# Mutating a nanobody against barstar

The target is barstar, the barnase inhibitor.

Target sequence: MDERREAIEIDLSAVTTPGELHTVLASALGFPDFYGRNWAAFWDAITGLVEMPRRLRLVGWAGFAAQLPDEARHLRGCLADALTQFPEWSAAVEAVEPSTAPDDGGW

Starting nanobody, numbered sequentially along its chain: EVQLVESGGGLVQPGGSLTLSCAASGFTFSTYLMAWYRQAPGKKRELVAYIAPSGRTNYMKSVKGRFTISRDNAKNSVYLQMNSLRAEDTAVYYCAATSALESKRYWGQGTLVTVSS

Predicted structure:
Amino acid sequence: MDERREAIEIDLSAVTTPGELHTVLASALGFPDFYGRNWAAFWDAITGLVEMPRRLRLVGWAGFAAQLPDEARHLRGCLADALTQFPEWSAAVEAVEPSTAPDDGGW
Amino acid sequence: EVQLVESGGGLVQPGGSLTLSCAASGFTFSTYLMAWYRQAPGKKRELVAYIAPSGRTNYMKSVKGRFTISRDNAKNSVYLQMNSLRAEDTAVYYCAATSALESKRYWGQGTLVTVSS
């Protein structure tokens, strides 16, 4: 049974704290309510607990990464590592800006 | 032929204990995240606990401190030790196995746990 979504869009433009980031990610990707809200828990979730979409669009990446650079580095690292190690299970990730012409925003 | 076979369910009084077992075959067990889910009548299936290939575990809030998940890779088995059981723990418990490496997810058929005086 193929229940895998073709794409999910996650709006990061209103995220200002690490806690808000984990809340937005957990809600958008369907993580369990006891999600540990750290990057080891994120890795477990995307590789073993939820079915990731084929594509993941991260809206507002540039502003988010400027405001929370450590969190942006960790999120990018987890998503990139998962795609590299498990290409058929993991999402292809795209950074998008809501108010300007499309660009990578440092992705 | 992938199989996940749960056992150990039954009727137990509140405060009692049970150990659930899940025997796996047909896949490379050590690379799979193993999990226990449960589903009570009229409710959605919920994740109870998981154990990652790394050995990392986590539990739903209402069972943390009472339940312990463990795995034995040599026996291709995952276990759920359930202590201090409560009526709200009554459910069919399902073993699940997931591997991003192999792009696979498997489910067992379930074992019934009934906690009643």

All structures and binding outcomes here are computed predictions, not measurements.

## L33D

Q: How does the binder mutation L33D rate: helpful, harmful or neutral?

A: Very harmful to predicted binding. In the starting design, the first incumbent, L33 of CDR1 rests against target G48 and L49. The mutant cannot be placed reliably, perhaps because aspartate brings a charge to this nonpolar contact, close to the target's acidic D44.

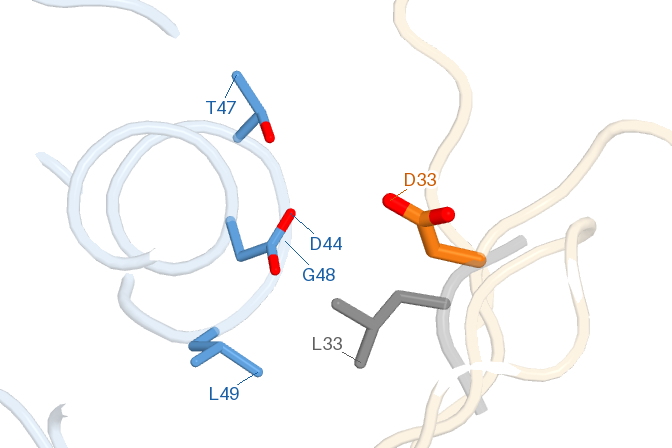
L33D, with the old side chain gray, the new one orange, and target D44, T47, G48 and L49 blue. In every panel, a dashed line is a polar contact in that particular model; a bond that most other predictions lack is treated as absent in the text.

## Y50W and Y59A

Q: Does the Y50W, Y59A mutant gain or lose affinity relative to the incumbent?

A: It loses a great deal of predicted affinity. In CDR2, Y50 lies against target F34, D44 and L49 and hydrogen-bonds to D44, while binder Y59 only grazes F34. No dependable complex emerges, and this pair alone cannot show which mutation is responsible.

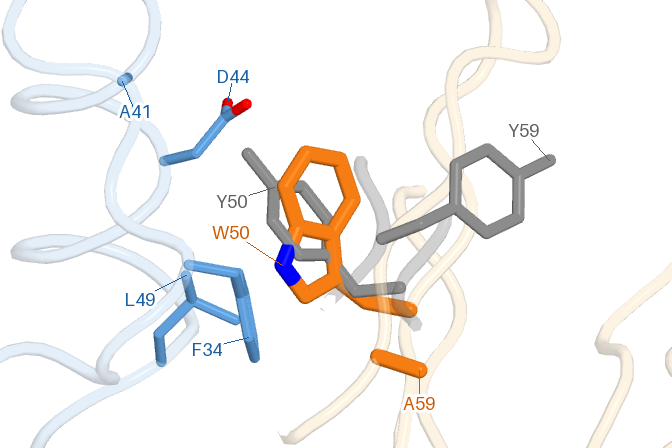
Y50W and Y59A beside target F34, A41, D44 and L49.

## Y50W and T98L

Q: Do Y50W and T98L give better affinity than the incumbent has?

A: No, far poorer predicted affinity. Besides replacing the tyrosine, this mutant alters T98 in CDR3, which touches target G48 and W89 and hydrogen-bonds to the G48 backbone. Leucine has no hydroxyl to offer, but the new contacts are uncertain and the two effects remain entangled.

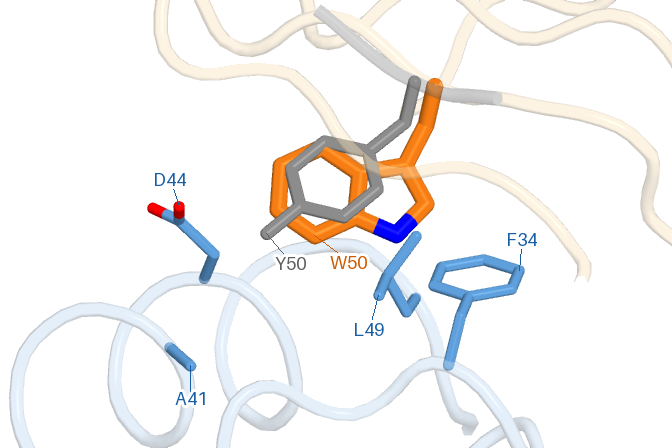
The Y50W mutation of this pair, with target F34, A41, D44 and L49.

## K104D

Q: Does K104D help, hurt or make no difference?

A: It hurts predicted binding badly. K104 in CDR3 only brushes target W89, and the mutant has no trustworthy placement, so contacts do not explain the loss. Reversing a positive charge may be unfavorable near an acidic target.

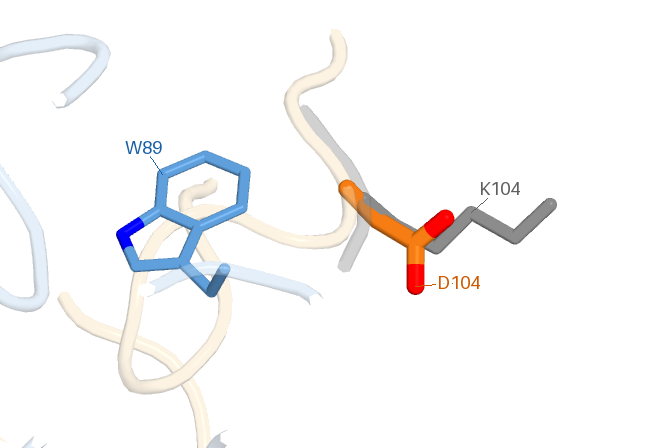
K104D overlaid on the incumbent's pose, near target W89.

## R56Q and S103T

Q: Is affinity gained or lost with R56Q and S103T?

A: Much is predicted to be lost. R56 in CDR2 touches target A40 and forms a salt bridge with D44, while S103 in CDR3 meets target W89. The mutant's position is unresolved. Neutral glutamine cannot keep the salt bridge, a plausible cause, although threonine may contribute.

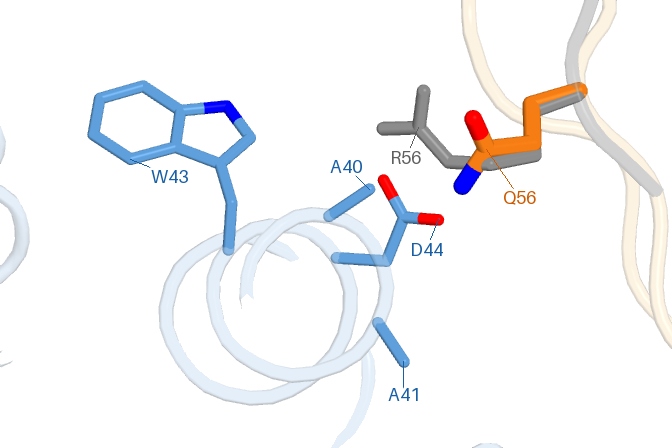
R56Q overlaid on the incumbent's pose, with target A40, A41, W43 and D44.

## Y50A

Q: Does Y50A improve on the incumbent's affinity?

A: No, computed affinity is much poorer, with no convincing binding mode. Alanine removes both the ring that meets target F34 and L49 and the hydroxyl that can bond to D44, probably leaving a hollow in the interface.

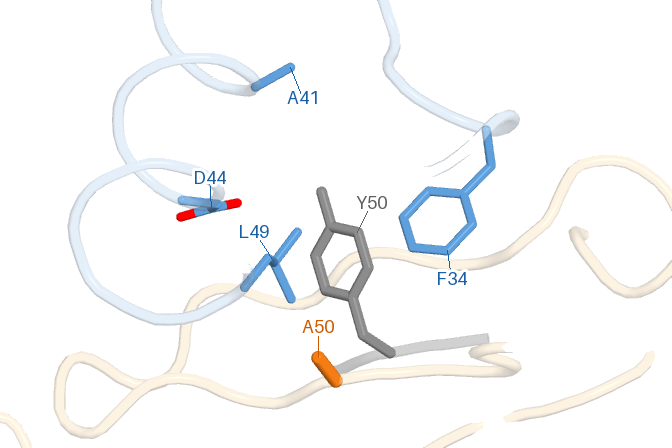
Y50A facing target F34, A41, D44 and L49.

## A100K

Q: Is A100K helpful, harmful or neutral?

A: Harmful, by prediction. A100 in CDR3 nestles among target T47, F86 and W89. The lysine's contacts cannot be established, but a long, charged side chain seems poorly suited to this largely aromatic patch.

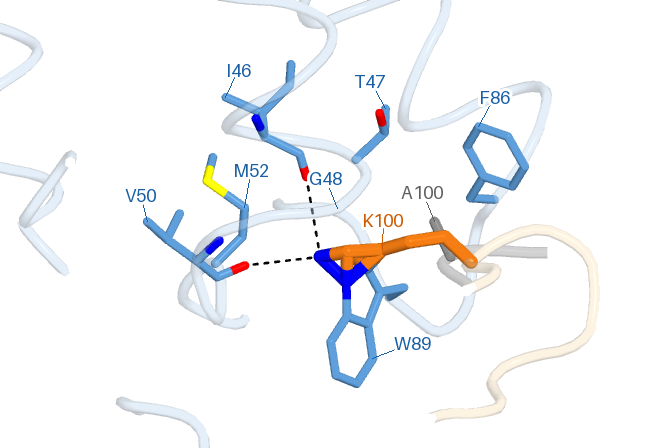
A100K among target residues including T47, F86 and W89.

## A52R

Q: Does the A52R mutant gain or lose affinity against the incumbent?

A: It loses heavily in modelled affinity. A52 in CDR2 scarcely reaches target D44. Arginine could in principle pair with that acid, but no reliable complex results. There may be too little room, since binder Y50 and R56 already engage it.

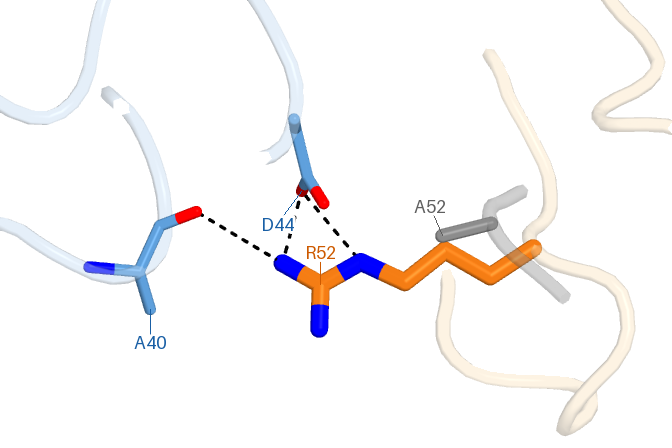
A52R near target A40 and D44.

## Y50W

Q: Does Y50W alone give better affinity than the incumbent has?

A: No, far poorer predicted affinity, so this mutation is damaging even without a partner. Its placement is again uncertain. Tryptophan is aromatic but bulkier and lacks the hydroxyl, so it probably cannot reproduce tyrosine's fit against target F34 and L49 while bonding to D44.

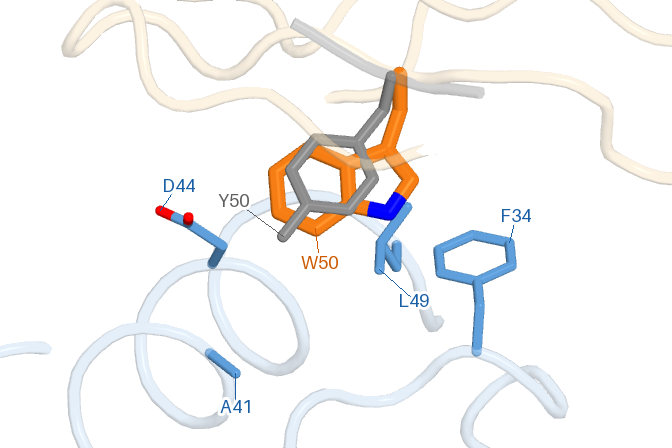
Y50W with target F34, A41, D44 and L49.

## N58Y

Q: Does N58Y help, hurt or leave binding unchanged?

A: It is predicted to hurt. N58 in CDR2 sits against target F34. Tyrosine might stack with that ring, yet the mutant finds no clear binding mode, suggesting that the space suits a shorter side chain.

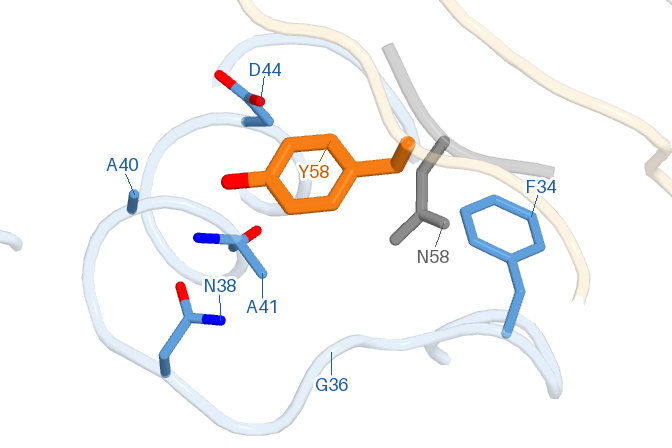
N58Y near target residues including F34, G36 and N38.

## L33Y

Q: Does L33Y gain or lose affinity compared with the incumbent?

A: Neither; predicted affinity is about the same. Tyrosine keeps leucine's contact with target G48 and exchanges L49 for contact and a hydrogen bond with D44, while binder R56 loses touch with target A40. Gains and losses appear to cancel, and the starting design remains the incumbent.

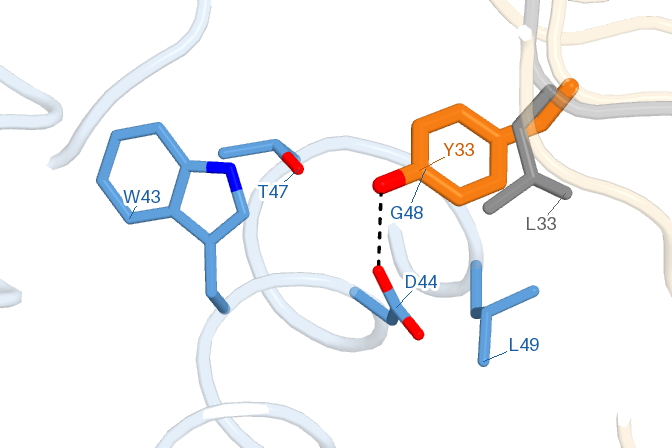
L33Y with target W43, D44, T47, G48 and L49.

## A100P and S103P

Q: Do A100P and S103P give the binder better affinity than the incumbent has?

A: Yes, far better predicted affinity, and this mutant becomes the incumbent. P100 retains alanine's contacts with target T47 and F86 but not W89, while P103 meets W89 as serine does. Elsewhere, binder N58 gains a hydrogen bond to the target's F34 backbone, and binder T98 parts from W89.

Proline restricts backbone motion, so the pair may hold CDR3 in a shape that fits the target's aromatic patch. Neither mutation can take the credit alone.

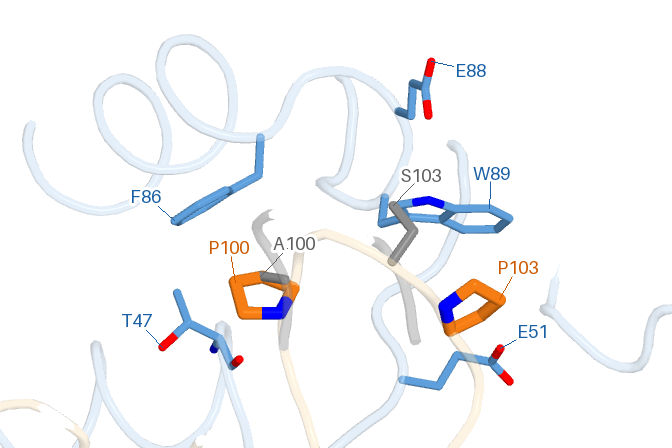
A100P and S103P with target T47, E51, F86, E88 and W89.

## Y50W and P100I

Q: How do Y50W and P100I rate together: helpful, harmful or neutral?

A: Very harmful to predicted binding. They replace the tyrosine bonded to target D44 and the proline against target T47 and F86, leaving no credible complex. Y50W is damaging by itself in the starting design, so this says little about isoleucine.

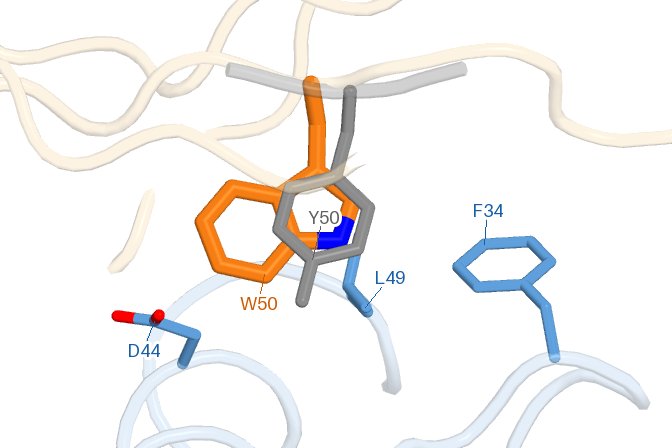
The Y50W mutation of this pair, beside target F34, D44 and L49.

## Y50F and T98N

Q: Does the Y50F, T98N mutant gain or lose affinity?

A: It loses sharply in computed affinity and cannot be positioned with confidence. Phenylalanine keeps the ring but lacks the hydroxyl for target D44, and asparagine may disturb threonine's bond to the target's G48 backbone. Either or both could account for the loss.

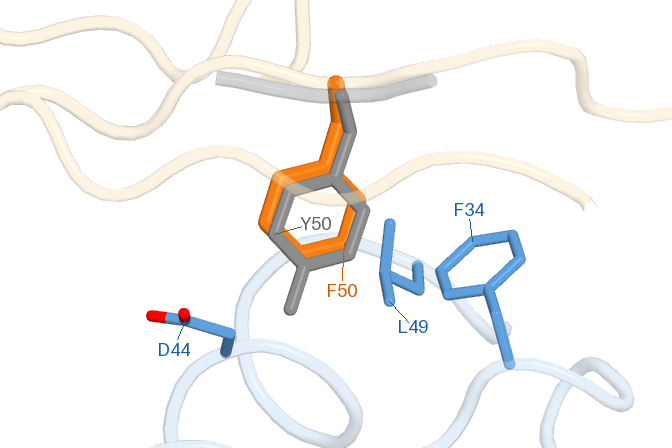
Y50F facing target F34, D44 and L49.

## P103L

Q: Does P103L improve on the incumbent's affinity?

A: No, predicted affinity is poorer. Proline lies against target W89, whereas leucine meets target E88 instead. Binder T98 regains contact with W89, but this apparently does not replace proline's fit or stiffness.

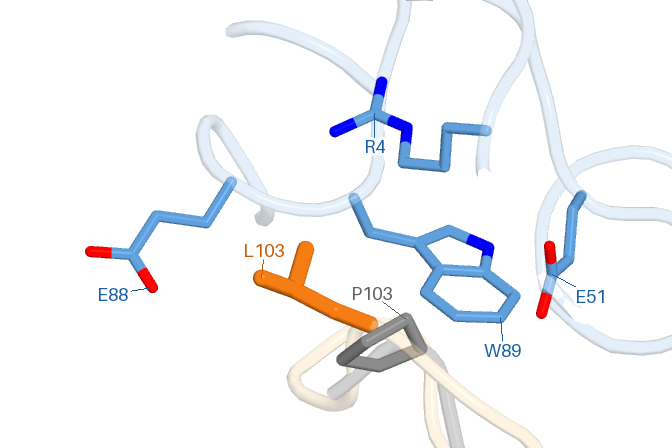
P103L with target R4, E51, E88 and W89.

## R56K

Q: Does R56K help, hurt or prove neutral?

A: It hurts modelled binding severely, leaving the new contacts unresolved. Lysine keeps the positive charge, so charge alone seems insufficient. Arginine's longer reach and flat guanidinium group may be needed to bridge to target D44 while lying against A40.

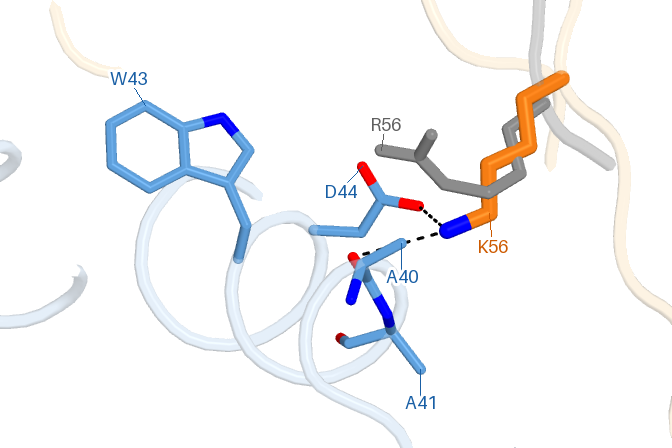
R56K near target A40, A41, W43 and D44.

## L101A

Q: Is affinity gained or lost with L101A?

A: Predicted affinity is gained, and L101A joins the two prolines in the incumbent. Leucine at this CDR3 position presses against target F86, while alanine only skims F86 and W89. Lighter contact does not itself explain the gain; a smaller side chain may let the loop settle more comfortably.

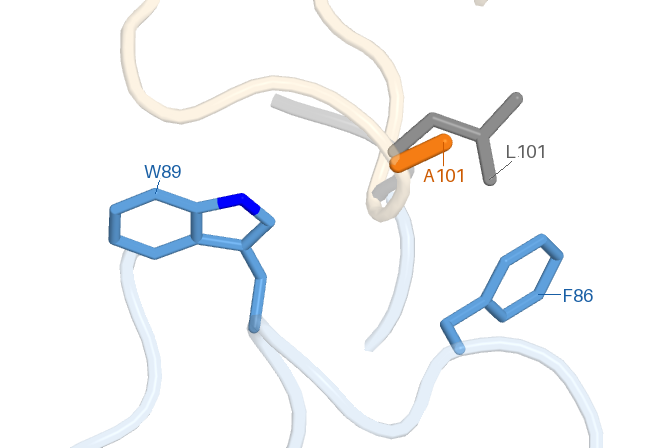
L101A beside target F86 and W89.

## P103G

Q: Does P103G give better affinity than the incumbent has?

A: No, expected affinity is poorer. Glycine hardly reaches target W89, which proline contacts directly, although binder T98 and P100 now meet that ring. With leucine also falling short, proline's compact ring and constrained backbone both look relevant.

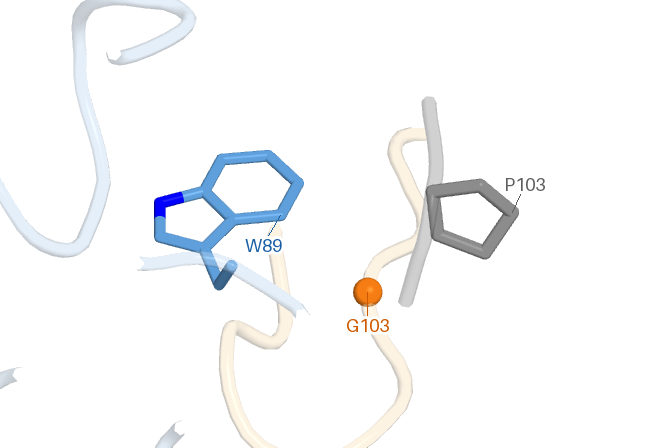
P103G beside target W89.

## N58D

Q: Is N58D helpful, harmful or neutral?

A: Helpful to predicted binding, and it is carried forward. Aspartate stays against target F34 but loses asparagine's hydrogen bond to that residue's backbone, while binder R56 gains contact with target A41. The contacts do not fully explain the gain, though the new negative charge might help orient the nearby arginine.

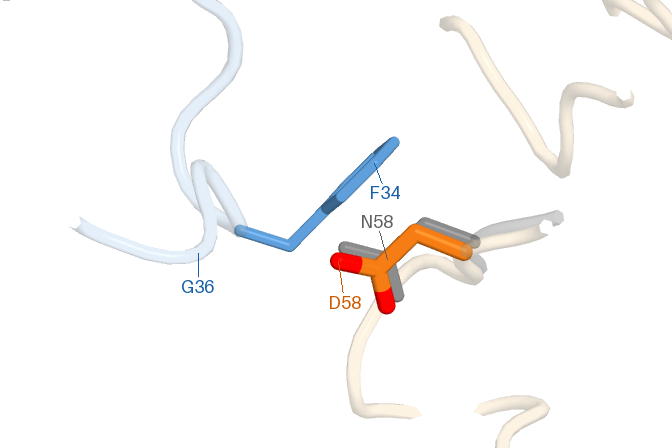
N58D with target F34 and G36.

## The design with N58D, A100P, L101A and S103P

The best design overall carries these four mutations. It is predicted to bind far better than the starting nanobody, and its interface is modelled with confidence.

Final sequence: EVQLVESGGGLVQPGGSLTLSCAASGFTFSTYLMAWYRQAPGKKRELVAYIAPSGRTDYMKSVKGRFTISRDNAKNSVYLQMNSLRAEDTAVYYCAATSPAEPKRYWGQGTLVTVSS

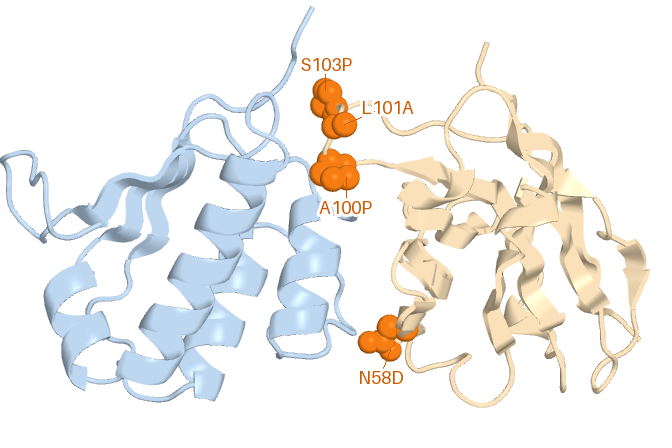
The whole final complex, with the target pale blue, the binder pale orange and the side chains that differ from the start as orange spheres.

## What barstar wants from a binder

The predictions favor a precise CDR2 fit around the target's helical D44 and the loop residues F34 and L49. Binder position 50 does best with tyrosine, which combines a ring with a hydrogen bond to D44, and position 56 with arginine, which supplies the salt bridge. Position 58 favors a short side chain, with aspartate ahead of asparagine. The binder's nonpolar framework residues L47 and M60 also cover F34, though neither is varied here.

At target T47, F86 and W89, the predictions favor a compact and probably stiff CDR3, with prolines at 100 and 103 and alanine at 101, whose backbone hydrogen-bonds to W89 in the final model. Binder T98 and R105 bond to the backbones of target G48 and L49 respectively, although their individual worth is untested. Binder position 33 accepts leucine or tyrosine.

The predictions disfavor aspartate at binder positions 33 and 104, alanine or tryptophan at 50, arginine at 52, lysine at 56 or 100, tyrosine at 58, and leucine or glycine at 103. Against this surface, preserving the geometry around target D44 and shaping the binder's loop with small residues fares better than adding bulk.